Minibinder replacements against an HTH cro/C1-type domain-containing protein

The target is an HTH cro/C1-type domain-containing protein from Hyphomicrobiales.

Target sequence: MLTTGYQLAAARALIGMDQATLATLANVSADTIQSLEASKHEAIGGPVQSVKAVQTALEKEGVEFLNHGQPGVRLKNGAEGSGSITVEELTSENDE

Starting binder sequence: MIVRLELEIGGGTLIIEIDAENFTESILSNLRDVMRDDFGLSPEETERALKKFVREIRKARAS

Predicted structure:
Amino acid sequence: MLTTGYQLAAARALIGMDQATLATLANVSADTIQSLEASKHEAIGGPVQSVKAVQTALEKEGVEFLNHGQPGVRLKNGAEGSGSITVEELTSENDE
Amino acid sequence: MIVRLELEIGGGTLIIEIDAENFTESILSNLRDVMRDDFGLSPEETERALKKFVREIRKARAS
Repeated sequence: MLTTGYQLAAARALIGMDQATLATLANVSADTIQSLEASKHEAIGGPVQSVKAVQTALEKEGVEFLNHGQPGVRLKNGAEGSGSITVEELTSENDE
Repeated sequence: MIVRLELEIGGGTLIIEIDAENFTESILSNLRDVMRDDFGLSPEETERALKKFVREIRKARAS
């Protein structure tokens, strides 16, 4: 269940979606998305229908919201074809 | 296989999980940006967490 602003920001990062696009998909204003994310680690305090619409839109994109004692997000769906990811970019050990 | 990144940010913990096969450079870049810009993690904290996450993803994809 989507309960924190940080969950929302992380969900958008996982699918590469900006606030304006999410607003369109959830049929809410971009200002609404910004307000929800401003809750950060605290409970989201927006209209319940808006929060539900946002959560539903992200779930359709493959996001799952986690709350097993800690707020979380998971990206479940894979478009396949992401095979050999260049994980080397983060460490010089794998630099060519 | 699902790989988990646990972030300690502000006054709480945030869990990020992804199927290792879905991980892309774009997702990595997006996570780096949100951790730095929205979550307020230092460059060092961000890179350390992501390096560990990427290592686990490589391991999961190899298994």

All structures and binding outcomes here are computed predictions, and none has been checked by experiment.

Mutant 1. With L14->K, I16->H and F39->I, the binder likely ranks far below the starting design. Beforehand, binder L14 on strand 2 lies against target Y6 and Q7, binder I16 on the same strand meets target A10, L14 and V73, and binder F39 on helix 1 rests on target Y6. The mutant cannot be placed reliably, so its contacts are unknown. Putting charged and polar groups into this largely nonpolar patch is a plausible cause, though the replacements cannot be judged separately. The starting sequence remains the working design.

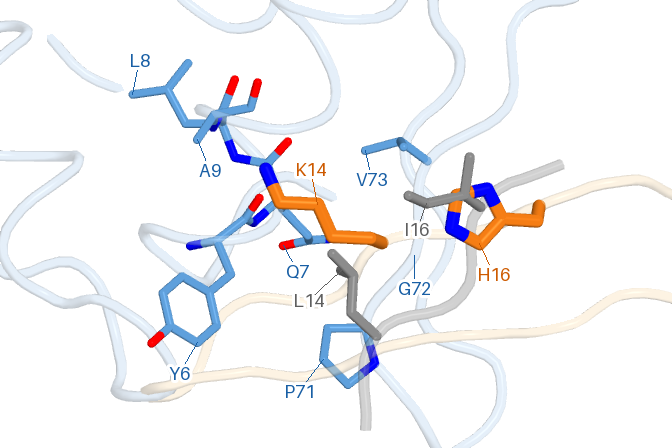
Binder L14->K and I16->H, laid onto the earlier pose near target Y6, Q7, P71 and V73, with old side chains gray, new ones orange and target residues blue. These views use one predicted model apiece and draw its polar contacts as dashes; the description keeps to bonds found in a majority of the models.

Mutant 2. Binding is evaluated for L14->F with V34->L, which together are predicted to help. Binder F14 keeps the contacts with target Y6 and Q7 and extends to A10, P71 and G72. On helix 1, binder L34 adds target A10 to the A9 and A13 that valine touched. Binder I16 meanwhile loses its packing against target A10, L14 and V73. The larger nonpolar side chains seem to fill this region better, although neither can take the credit alone. Both enter the working design.

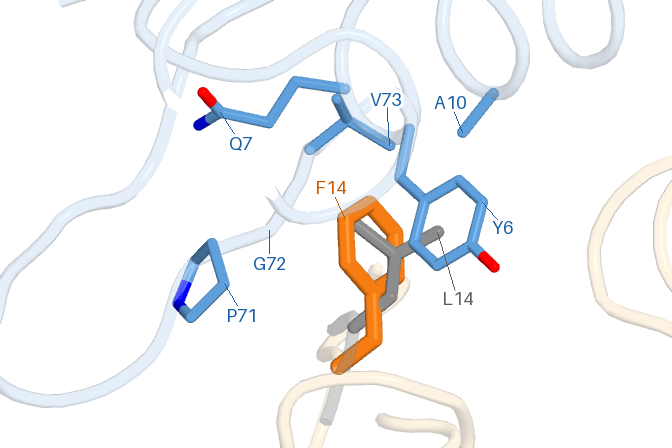
Binder L14->F beside target Y6, Q7, A10, P71, G72 and V73.

Mutant 3. The binder bearing E25->P is expected to stick to the target about as well as the working design. Binder E25, in helix 1, sits near the like charge of target E89, whereas proline makes no lasting target contact. Removing a possible repulsion brings no evident benefit, perhaps because solvent already screens the charges. E25 stays.

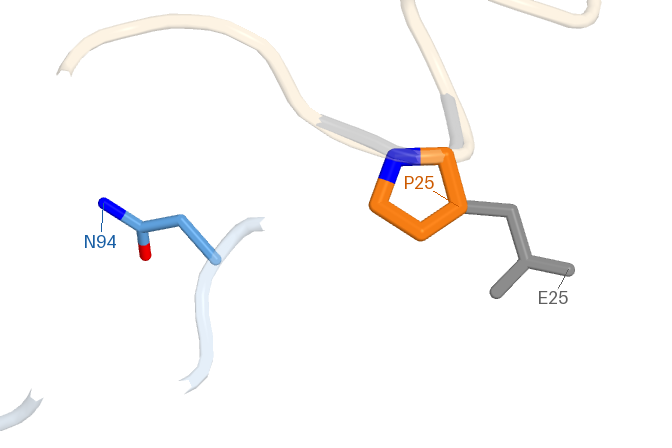
Binder E25->P near target N94, with the old binder laid onto the new pose.

Mutant 4. For N22->S, the predicted outcome is essentially no change in affinity. Binder N22, in a loop, hydrogen bonds to the backbone of target K76, and serine bonds instead to the backbone of target N77 and G78. This looks like an even exchange of polar contacts along the same target loop. The replacement is not kept.

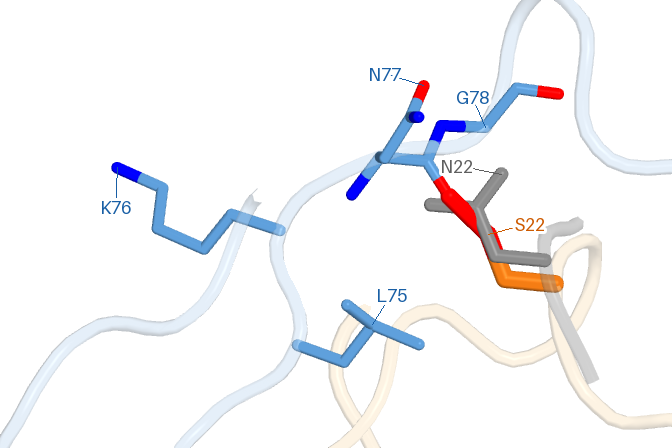
Binder N22->S beside target L75, K76, N77 and G78.

Mutant 5. Incorporating M1->S is predicted to boost affinity. Neither methionine nor serine at the binder's N-terminus holds a steady contact with the target, and elsewhere binder L28 loses its packing against target L90. The contacts do not explain the gain. S1 joins the working design.

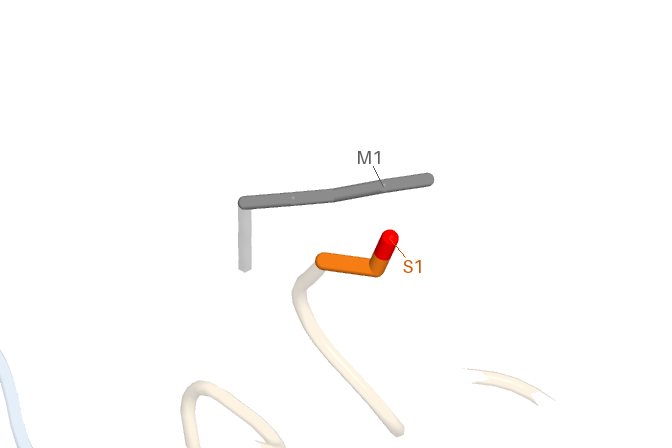
Binder M1->S, with no target residue close enough to draw.

Mutant 6. The modeled complex suggests that G12->R, N22->V and A49->E together leave binding about where it is. In a binder loop where glycine had no steady partner, R12 lies against target H41 and forms a salt bridge with target E42. Binder I9 also gains packing and a backbone hydrogen bond with target H41. Binder V22 rests on target L75, where asparagine only grazed L75, K76 and N77, and position 49 in binder helix 2 stays out of contact. The added contacts bring no net predicted benefit, and the working design is unchanged.

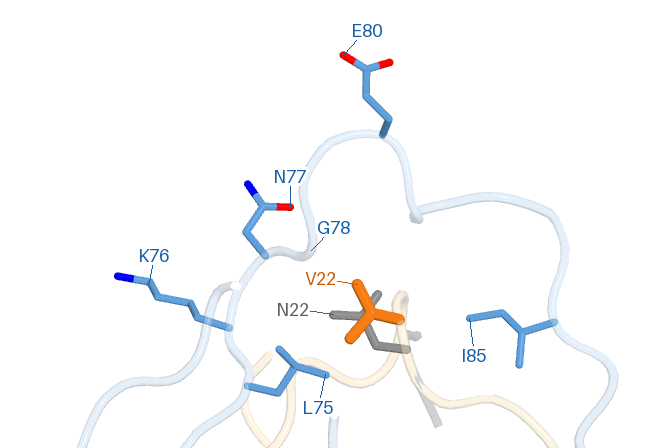
Binder N22->V near target L75, K76, N77, G78, E80 and I85.

Mutant 7. With E45->D, the binder likely ranks alongside the working design. This position in binder helix 2 has no stable target contact with either residue. Shortening the side chain while keeping its charge presumably changes little that the target can sense. The replacement is set aside.

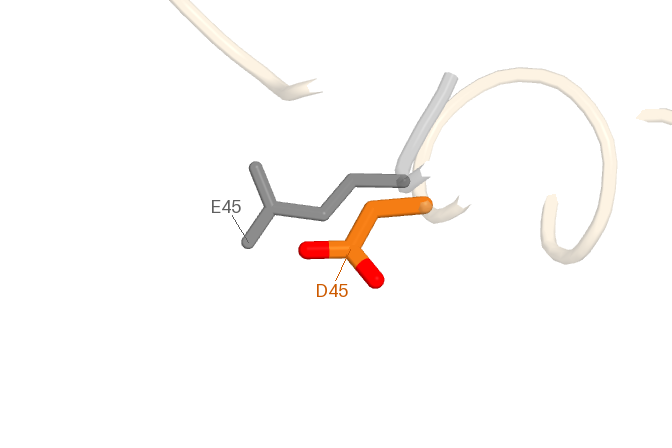
Binder E45->D, with no target residue within drawing range.

Mutant 8. Binding is evaluated for I15->T, I16->L and E17->M, which together are predicted to hurt. All lie on binder strand 2, whose backbone hydrogen bonds to target P71, V73 and L75 persist. Binder T15 trades packing against target Q70 for a hydrogen bond, and position 16 remains only lightly engaged. Binder M17 still lies against target L66 and R74 but cannot form glutamate's salt bridge with R74. That loss is a plausible cause, though it is not isolated. New contacts from binder I2, E6 and L31 to target R74, Q70 and L14, respectively, do not compensate, and the mutant is dropped.

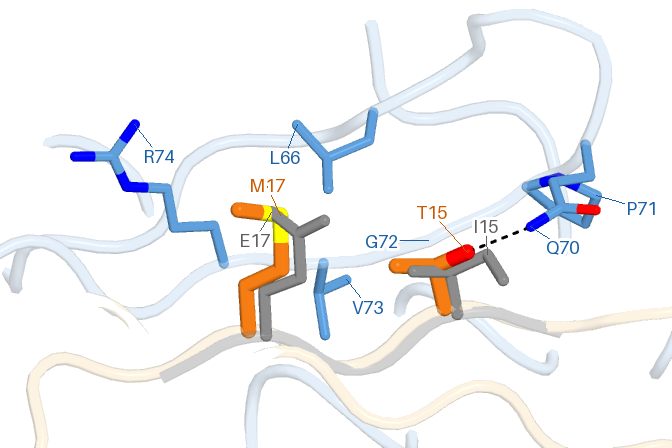
Binder E17->M and I15->T beside target L66, Q70, P71, V73 and R74.

Mutant 9. The binder bearing G12->R alone is expected to hold the target about as well as the working design. Arginine again reaches from the binder loop to target H41, this time without the salt bridge to E42. Elsewhere, binder V54 meets target L90, and binder E25 comes near the like charge of target E89. Taken with mutant 6, this suggests that touching H41 from here adds little. G12 stays.

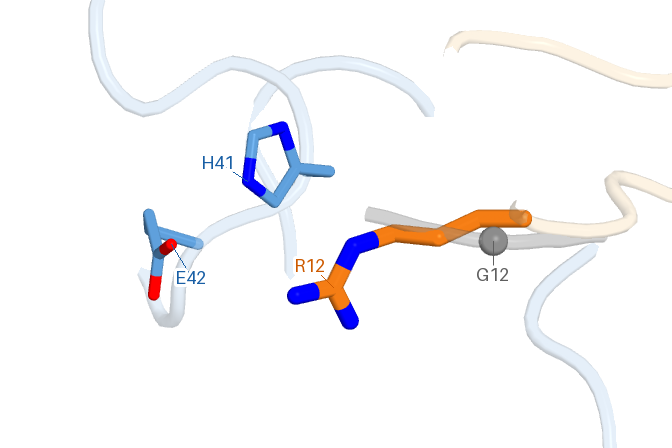
Binder G12->R beside target H41 and E42.

Mutant 10. For F14->H with F23->Y, the predicted outcome is a loss of affinity. Binder H14 retains target Y6, P71 and G72 but gives up Q7 and A10. In the binder loop, F23 only brushed target I85, and tyrosine has no steady contact. Binder I16 regains target L14. The smaller, more polar histidine ring may fill the site less well than phenylalanine, although Y23 could share the blame. Neither replacement is kept.

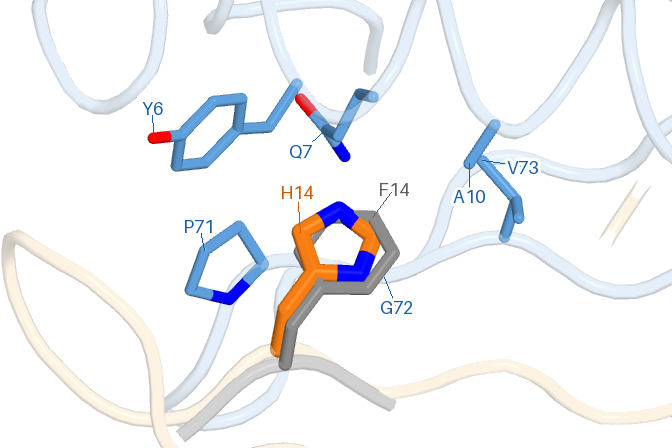
Binder F14->H among target Y6, Q7, A10, P71, G72 and V73.

Mutant 11. Incorporating G10->D, N22->V and E45->D is predicted to raise affinity. Binder loop position 10 only skims target Y6 and H41 before and after, and position 45 remains out of contact. Binder V22 settles against target L75 and N77, which asparagine only grazed, and binder D19 gains packing with target K76. A closer fit along this stretch may contribute. However, V22 also appears in the neutral mutant 6, D45 is neutral alone, and D10 is not isolated, so the gain belongs to the combination. All three enter the working design.

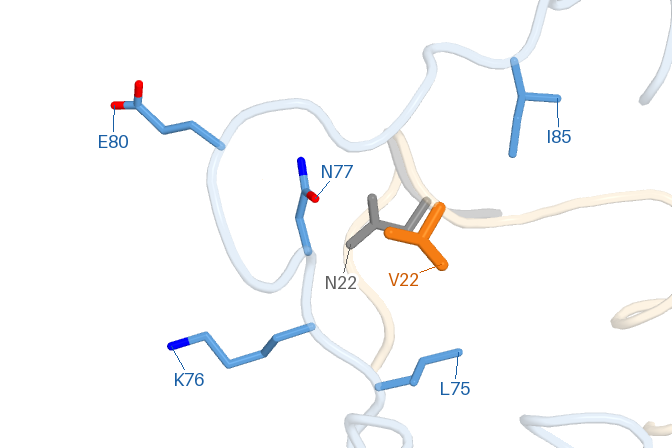
Binder N22->V near target L75, K76, N77, E80 and I85.

Mutant 12. The modeled complex suggests that N30->I greatly loosens binding relative to the working design. Binder N30, in helix 1, touches target A13 and hydrogen bonds to its backbone. Isoleucine contacts target A13 and L14, but its side chain cannot make that bond. Nearby packing shifts as well: binder L31 replaces I27 against target L14, and binder L34 loses target A13. The asparagine probably satisfies a backbone polar group and helps position the helix, which extra nonpolar surface cannot replace. N30 stays.

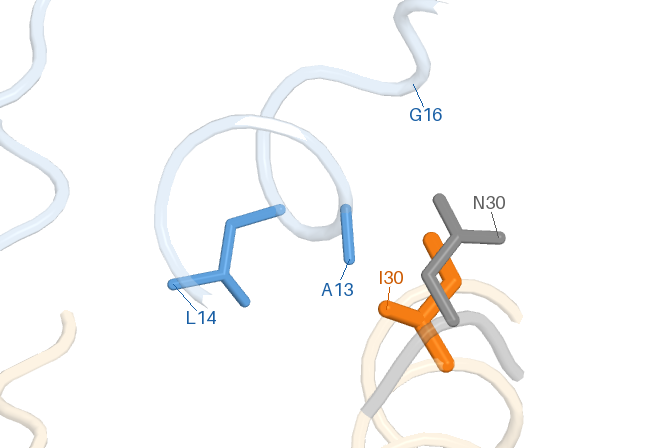
Binder N30->I beside target A13, L14 and G16.

Mutant 13. With V22->T and T24->L, the binder likely ranks below the working design. Binder T22 keeps target L75 and exchanges packing against N77 for a hydrogen bond. In the same binder loop, L24 reaches target I85, where threonine had no steady partner. Binder D19 loses its packing with target K76, while binder D10 gains contact with target Y6 and H41, including a hydrogen bond to Y6. These mixed changes do not identify a cause, and the mutant is dropped.

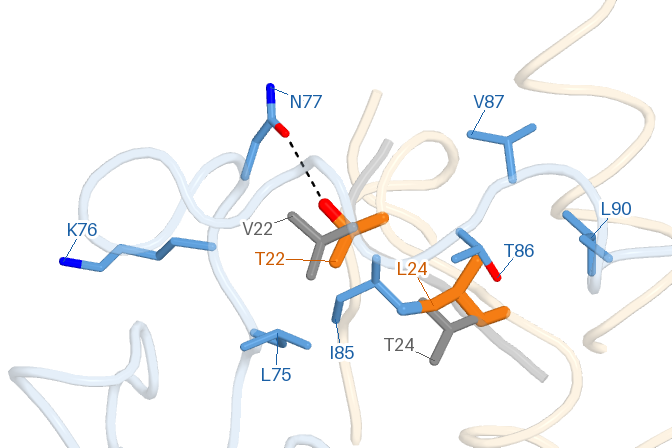
Binder V22->T and T24->L near target L75, K76, N77, I85 and L90.

Mutant 14. Binding is evaluated for F14->E with L31->I, which together are predicted to hurt severely. Binder E14 touches only target Y6, losing Q7, A10, P71 and G72. In helix 1, binder I31 sits more firmly against target L14 than leucine did. Binder I16 picks up target A10 and L14, and binder D19 loses target K76. The likeliest explanation is that a carboxylate fills the aromatic ring's space poorly and is costly to remove from water, though I31 is not tested separately. The working design stands.

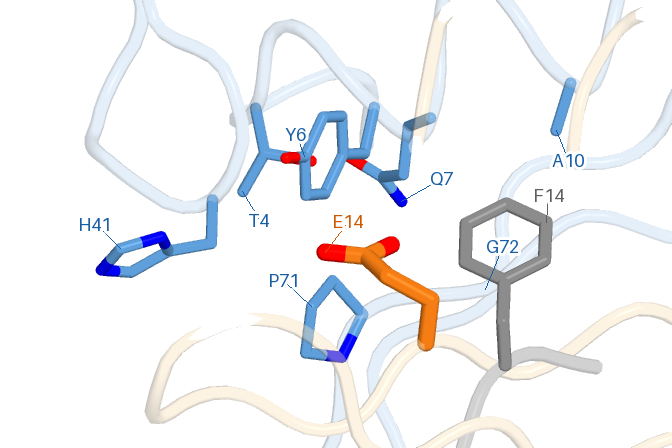
Binder F14->E among target Y6, Q7, A10, H41, P71 and G72.

Mutant 15. The binder bearing T24->L alone is expected to stick less well than the working design. Neither residue at this loop position has a steady target contact here, and binder D10 gains the same contacts with target Y6 and H41 as in mutant 13. The contacts do not explain the loss; threonine may support the shape of the binder loop. L24 could therefore account for mutant 13 without any harm from T22. T24 stays.

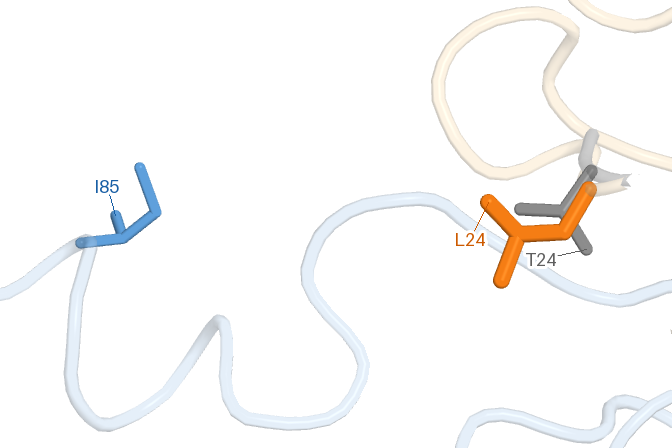
Binder T24->L near target I85.

Mutant 16. For F23->M, the prediction is about the same affinity. Both side chains reach from the binder loop to target L90, and binder I15 gains contact with target L66. A flexible nonpolar chain apparently serves as well as an aromatic ring here. The working design keeps F23.

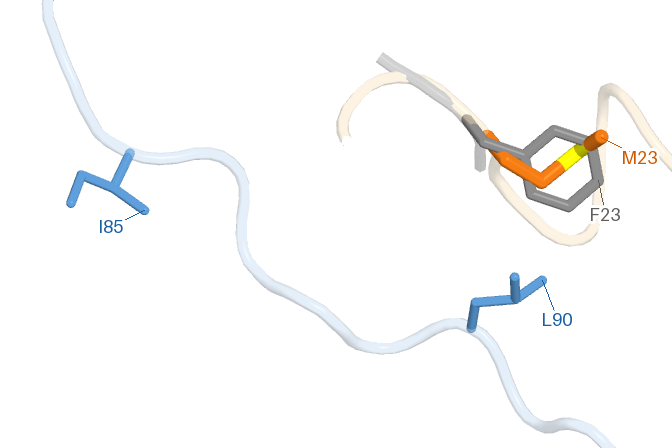
Binder F23->M beside target I85 and L90.

Mutant 17. Incorporating T13->D is not expected to alter affinity appreciably. On binder strand 2, aspartate keeps threonine's packing against target Q70 and adds a hydrogen bond to it, while binder I15 again meets target L66. The new bond may merely replace one with water. T13 stays.

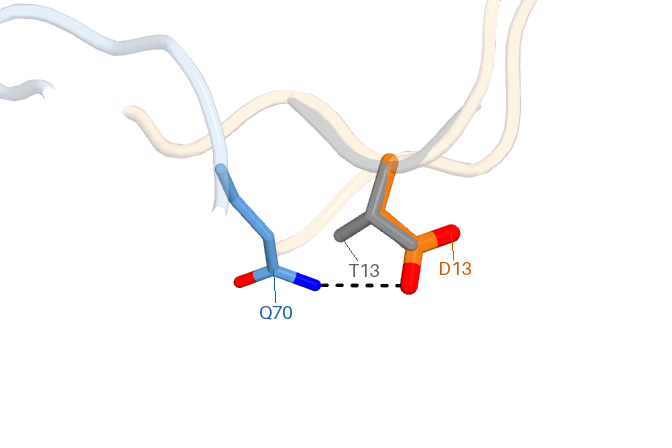
Binder T13->D beside target Q70.

The best design overall is mutant 11, which carries M1->S, G10->D, L14->F, N22->V, V34->L and E45->D. It is predicted to bind far better than the starting design, and its interface is modeled with confidence.

Final binder sequence: SIVRLELEIDGGTFIIEIDAEVFTESILSNLRDLMRDDFGLSPEDTERALKKFVREIRKARAS

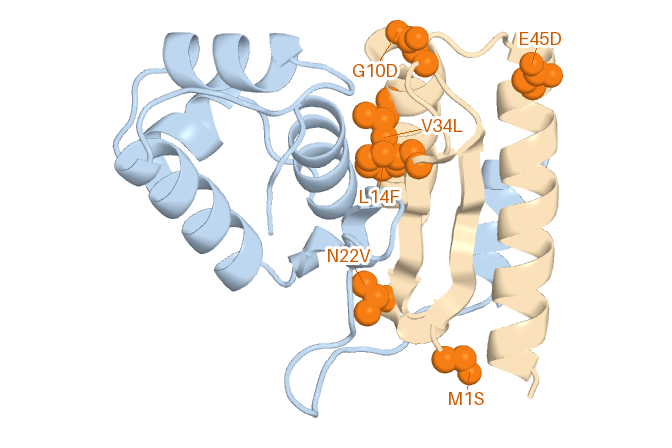
The whole final complex, with the target pale blue, the binder pale orange and side chains that differ from the start as orange spheres.

The predictions favor a binder whose strand 2 pairs with the target backbone, through binder I15, E17 and D19 to target P71, V73 and L75. On that strand they favor a large nonpolar ring at position 14, set among target Y6, Q7, A10, P71 and G72, and a glutamate at 17 facing target R74. On binder helix 1 they favor asparagine at 30 for its bond to the target A13 backbone, and leucine at 34 against target A9, A10 and A13. In the binder loop, valine suits 22, phenylalanine or methionine suits 23, and threonine is preferred to leucine at 24. The preferences at 14, 17, 22 and 34 are inferred from combined replacements. Serine at binder position 1 is favored for reasons the contacts do not show.

The predictions argue against isoleucine at binder position 30 and leucine at 24 and, less directly, against charged or polar residues at 14 and removal of the charge at 17. Extra polar contacts from binder positions 12 and 13 bring no evident gain in predicted binding.